Fitting a minibinder to the helical face of a phasin

This site, on a phasin family protein from Bacteroidota, posed a problem of mixed chemistry. Leucines, isoleucines and alanines lay among charged side chains along its helices, so a binder had to cover greasy surface without stranding a charge away from water.

Target sequence: MSFNIDAVVSDMASAIKDVTGSHWNKVKGTADQFLQNRKESLALIAELRITGELSEEKFKSRLQDEKLIAEAQLNALAVISKAIAQKAANAAIEVLEKAAKTALGSIL

The starting binder had 70 residues, with two helices joined by an acidic loop: DSVDLLFKRQFLEILREQQELIDNFEAEHPGVSGDDDDDDDDDDPSPASILRNLKRNYRRLQQRFREDFV

Folding the sequences together gives this model.
Amino acid sequence: MSFNIDAVVSDMASAIKDVTGSHWNKVKGTADQFLQNRKESLALIAELRITGELSEEKFKSRLQDEKLIAEAQLNALAVISKAIAQKAANAAIEVLEKAAKTALGSIL
Amino acid sequence: DSVDLLFKRQFLEILREQQELIDNFEAEHPGVSGDDDDDDDDDDPSPASILRNLKRNYRRLQQRFREDFV
Repeated sequence: MSFNIDAVVSDMASAIKDVTGSHWNKVKGTADQFLQNRKESLALIAELRITGELSEEKFKSRLQDEKLIAEAQLNALAVISKAIAQKAANAAIEVLEKAAKTALGSIL
Repeated sequence: DSVDLLFKRQFLEILREQQELIDNFEAEHPGVSGDDDDDDDDDDPSPASILRNLKRNYRRLQQRFREDFV
């Protein structure tokens, strides 16, 4: 399986939707804009892991940074709690992590 | 080496953007400090609780930048 950032971003948005539940209508615009703004950086992190140019340790570190960034963006809306923002951010970034690891595993 | 420089440059822009997020939040919620002590519940989406969390996350990102790139 090849890595497709557009499909991954769509799945990341779905993860945020699932966690935010009834708040999704208020969160959706910000979530979509964040993912589009971060799309190139997220793709870079995943692709460099897949090629082996980024170690597993550094990959996880960059994903932790993205989790903090996403949490802050969602929390700043003042619609959801920090706990929900964190859970949504974590769920979204874990979609990217799994997609990258699956693609890496198919090459190895 | 060039991968490290690329991520370092992106991280500097992230720090700039996160500072701007905090500044914009403060402008939208005048009089809110975010320096309140332990009385707030992190599950409460109050402006004070949110600002405290945004600042805490920013400090964490700053520390991670120093650990990874300095």

Every structure and binding outcome here came from a computer prediction, and none was measured in the lab. Each mutant was compared with the parent, the best design up to that point. Replacements always refer to the binder.

1. V3T and L6N weakened predicted binding. T3 still lay against target L48, but N6 gave up the leucine's contact with target L44, and binder D4 lost its salt bridge to target K58. Polar side chains may have suited this greasy patch poorly, though the two effects could not be separated.

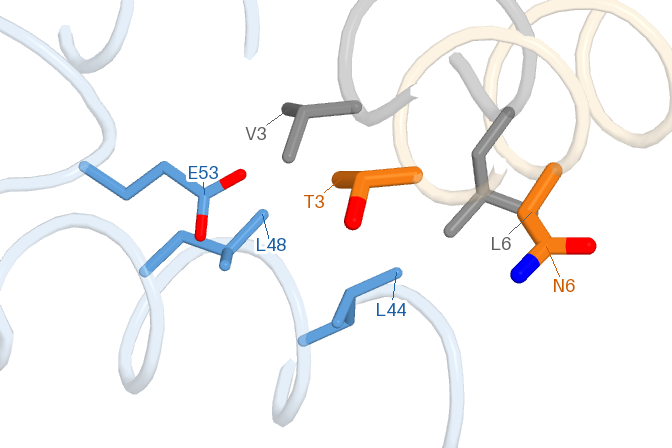
V3T and L6N near target L44, L48 and E53, with old side chains in gray, new ones in orange and target residues in blue. Here and below, any dashes link polar atoms that lie close in one sampled model; some don't hold up in repeat predictions, and the text doesn't count them.

2. With F7W, L21I and R64F, the mutant scored far below the parent. No reliable pose emerged, so its contacts could not be read. In the parent, F7 had nestled among target L44, I45, L48, L54 and R62, L21 had covered target A72, Q73 and A76, and R64 had paired with target D65. An oversized ring and a lost salt bridge were both plausible causes.

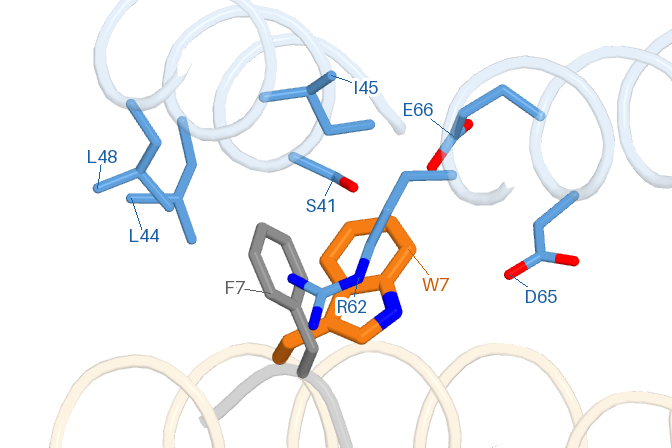
F7W with target L44, I45, L48 and R62 among the surrounding residues.

3. Predicted binding was weaker for F25I and L54K. Binder F25 and L54 had both rested on target A76, and L54 also on A72. Now I25 made no lasting contact, K54 only grazed A76, and the pose shifted. Alanines offer a charged lysine no partner, which probably contributed.

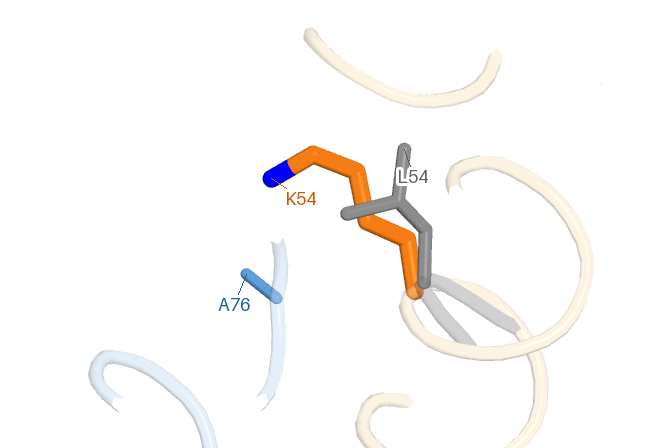
L54K beside target A76, with the old binder overlaid on the new pose.

4. L6Q, D43S and I50A scored level with the parent, which was retained. Q6 kept the contact with target L44, and S43, like the aspartate, only brushed the target. A50 held target A78 but no longer reached N75, suggesting that bulk at position 50 was dispensable.

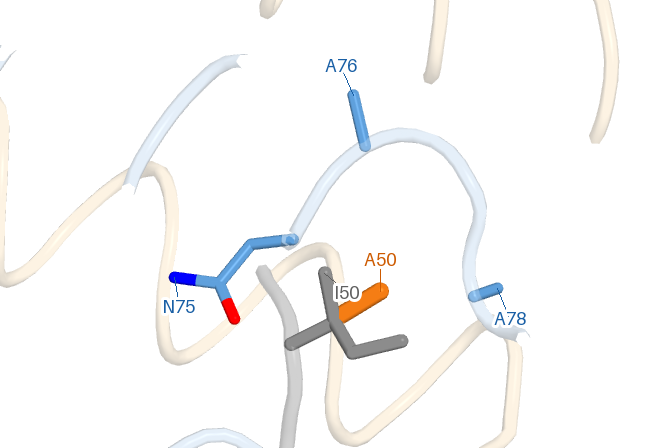
I50A with target N75, A76 and A78.

5. Q10N, E17I and D42P strengthened predicted binding, and this mutant became the parent. N10 hydrogen-bonded to target S41, which the glutamine had merely skimmed. I17 met target I69 and Q73, where the glutamate had found no partner. In the loop, P42 turned a glancing contact into backbone hydrogen bonds with target K82 and A83, perhaps because proline restricts the chain. Any of the three could have supplied the gain.

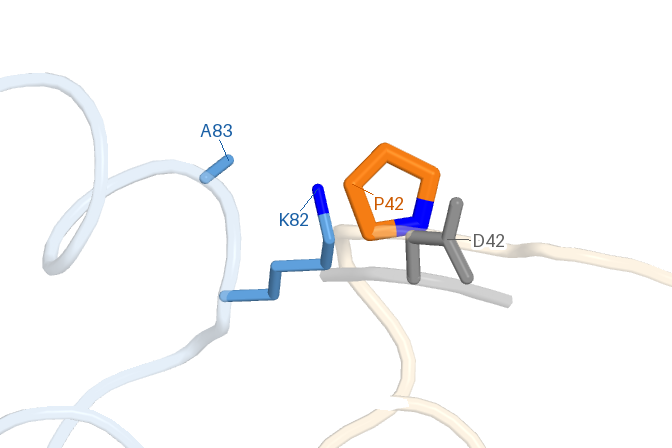
D42P next to target K82 and A83.

6. The mutant carrying V3N, E13D and I50L scored below its parent. N3 still touched target L48, L50 kept target N75 and A78, and D13 even gained a salt bridge to target R38. Binder P42 did lose its backbone bond to target A83, but the contacts gave no clear explanation.

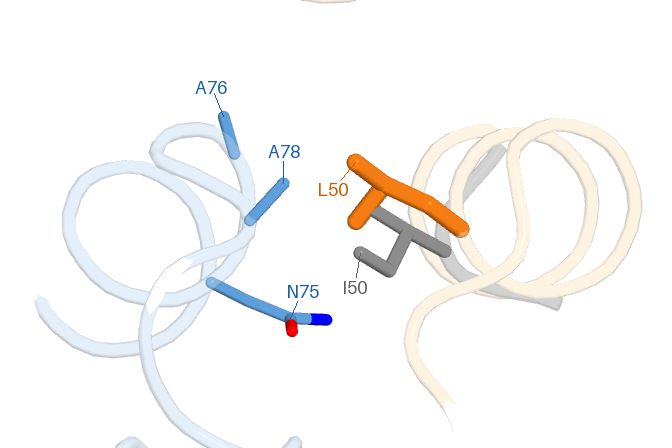
I50L with target N75, A76 and A78.

7. P45I and N57I gave stronger predicted binding, and both were carried forward. Binder P45 had made no sustained contact, whereas the isoleucine reached target I80 and S81. On the second helix, I57 exchanged the asparagine's hydrogen bond to the backbone of target L68 for a snug fit against L68, E71 and A72. Both replacements plausibly buried more nonpolar surface.

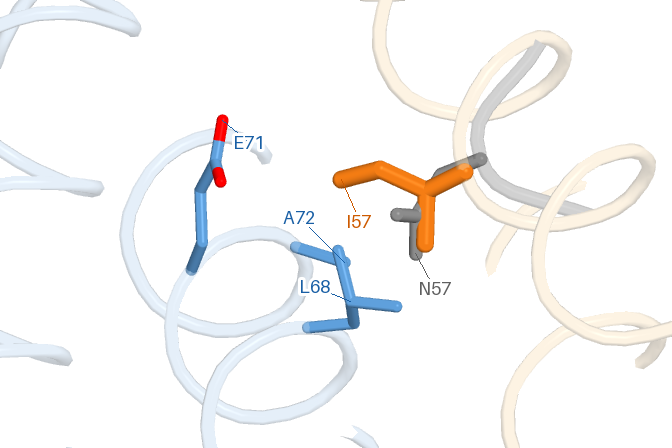
N57I facing target L68, E71 and A72.

8. L54M and R60L left predicted binding about the same, and neither was kept. Binder M54 stayed on target A76 while letting go of A72, and L60 leaned on target L68 as the arginine had. That contact seemed to need only a hydrocarbon stretch, which both side chains provide.

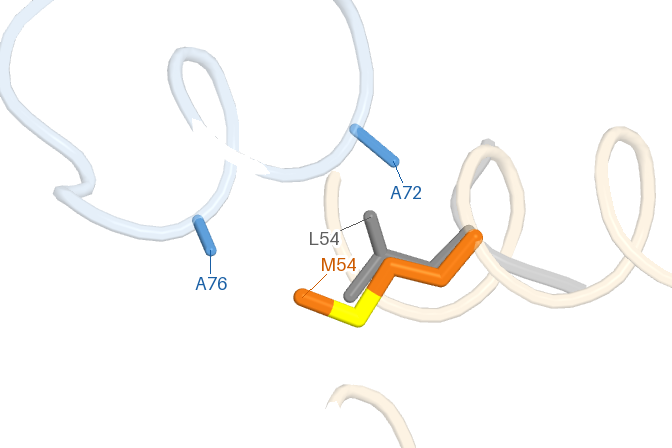
L54M beside target A72 and A76.

9. Together, I14M, I45L and I57N scored below the parent. M14 added target D65 to the existing contact with I69, and L45 preserved those with target I80 and S81. The restored N57, however, scarcely reached target L68, E71 and A72. This pointed to the value of I57, without isolating it.

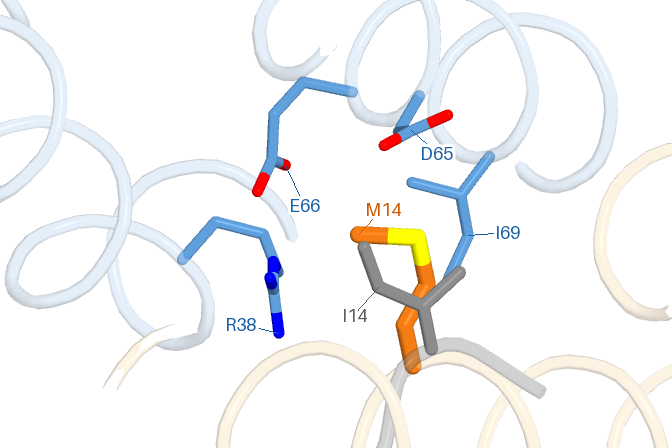
I14M among target R38, D65, E66 and I69.

10. Predicted binding hardly moved with L6F, D38V and Q62R, so the parent stood. F6 touched target S41 as well as L44, but binder F7 lost L44, so the changes may have cancelled. Binder positions 38 and 62 had no persistent target contacts before or after.

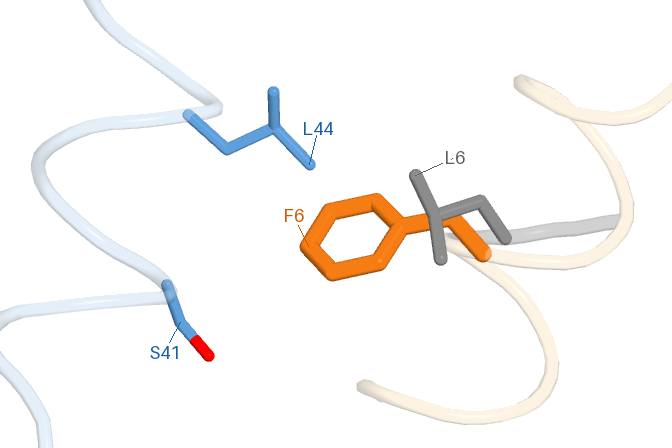
L6F with target S41 and L44.

11. Pairing L6F with I14L also scored on a par with the parent and was not adopted. F6 again added target S41 while binder F7 lost target L44. L14 extended the isoleucine's reach from target I69 to D65 and E66, but broader contact brought no predicted benefit.

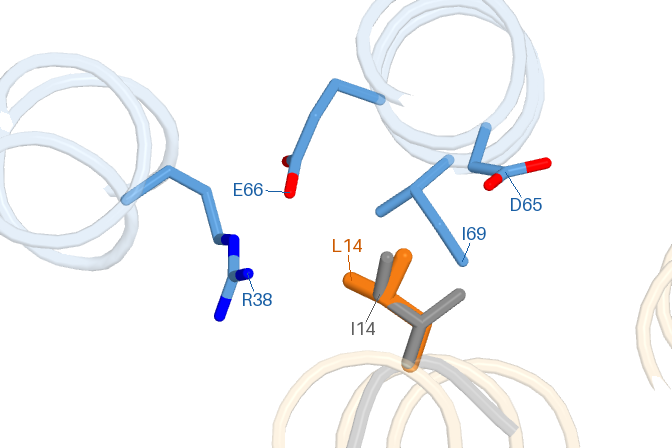
I14L among target R38, D65, E66 and I69.

12. F11H, R56Y and I57F made predicted binding weaker. H11 added a hydrogen bond to target D65, which the phenylalanine had simply rested against. Y56 removed a positive charge near target K82, and F57 kept the isoleucine's partners while reaching K82 too. These looked like gains, so the contacts left the result largely unexplained, although binder N53 lost its hydrogen bond to target E71.

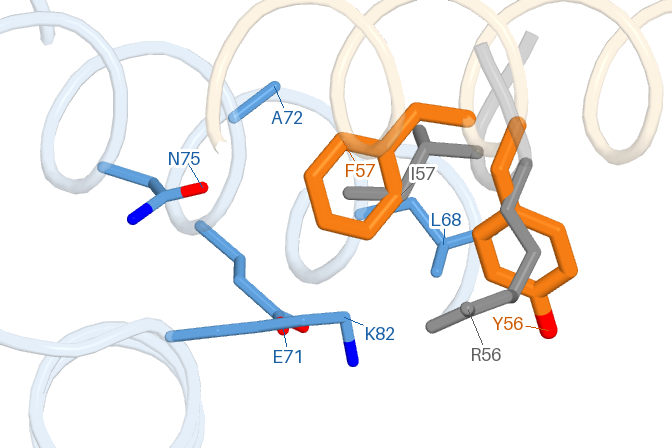
I57F and R56Y near target L68, E71, A72, N75 and K82.

13. F7Y, L54F and F69Y fell far below the parent. Y7 retained only target R62, losing the whole cluster of target L44, I45, L48 and L54. Binder F54 still met target A72 and A76, but binder L21 and F25 came off A76, and Y69 lost target R62. The cluster may have tolerated a hydroxyl badly, or the ring at position 54 may have propped the helices apart.

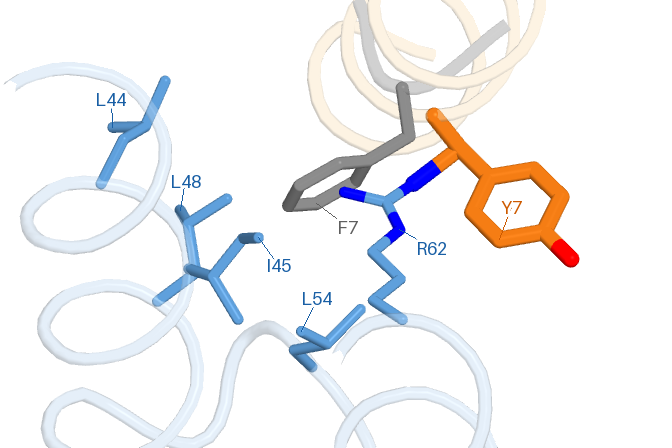
F7Y with target L44, I45, L48, L54 and R62.

14. Predicted binding weakened with L61N, R64Y and D68T. Binder L61 had lain across target D65 and L68, whereas N61 only skimmed L68. Y64 hydrogen-bonded to target R62 but gave up the salt bridge to D65, and T68 lost the one to R62. Removing both charge pairs and a nonpolar contact probably cost more than the new bond returned.

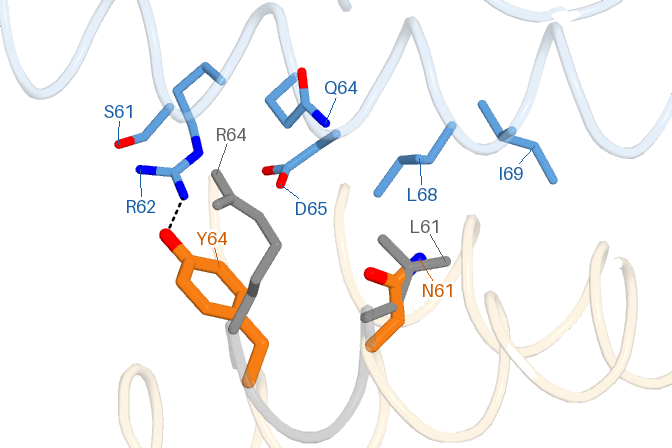
R64Y and L61N near target S61, R62, D65 and L68.

15. P42D and I45V scored about even with the parent, which stayed in place. D42 lacked the proline's backbone bonds to target S81 and A83, and V45 kept target I80 but not S81. Those lost contacts therefore appeared to matter little.

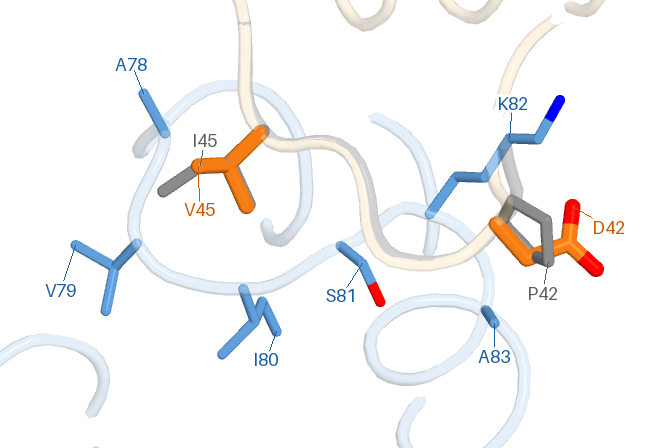
I45V and P42D along the target stretch from A78 to A83.

16. D4E, I17E and Q18M made no appreciable difference to predicted binding and were not kept. E4 lost the salt bridge to target K58, while E17 formed one with target R38, which the isoleucine had only brushed. M18 settled on target I69 and A72, closer than the glutamine had. Gains and losses may have balanced.

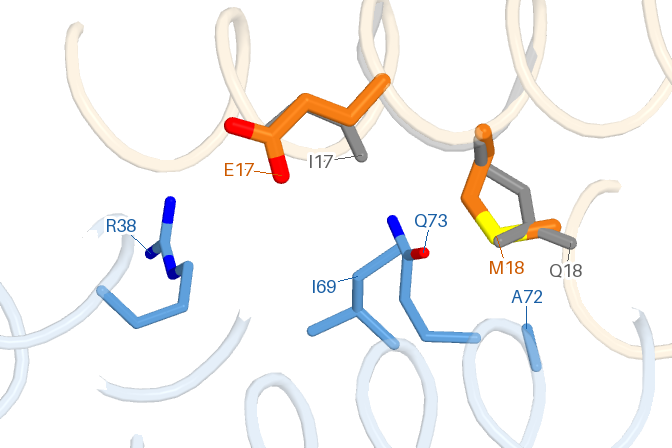
I17E and Q18M with target R38, I69, A72 and Q73.

The best design was mutant 7, which carried Q10N, E17I, D42P, P45I and N57I. It scored above the starting binder and had a confidently predicted interface: DSVDLLFKRNFLEILRIQQELIDNFEAEHPGVSGDDDDDDDPDDISPASILRNLKRIYRRLQQRFREDFV

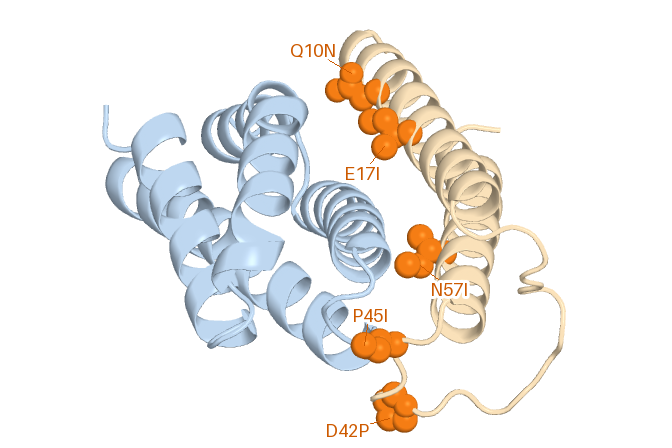
The final complex, with the target in pale blue, the binder in pale orange and side chains that differ from the start as orange spheres.

Since replacements always came in groups, the lessons for individual positions remained inferences. The predictions favored a nonpolar strip following the target's helices. Binder F7 filled the leucine-rich cluster around target L44 and L48, with V3 beside it. Binder L21, F25 and L54 covered the patch around target A76, and I57 and L61 lay along target L68. In the loop, an aliphatic residue at binder position 45 reached target I80. The charged part of the site was matched by binder R64 against target D65 and binder D68 against target R62.

The predictions leaned against tryptophan or tyrosine at binder position 7, polar residues at 3, lysine or phenylalanine at 54, asparagine or phenylalanine at 57, and loss of the charge pairs at 64 and 68. Binder positions 6, 14, 17, 42, 50 and 60 each accepted some variation. Extra contacts alone did not ensure stronger predicted binding, and the favored designs preserved both the nonpolar strip and its neighboring salt bridges.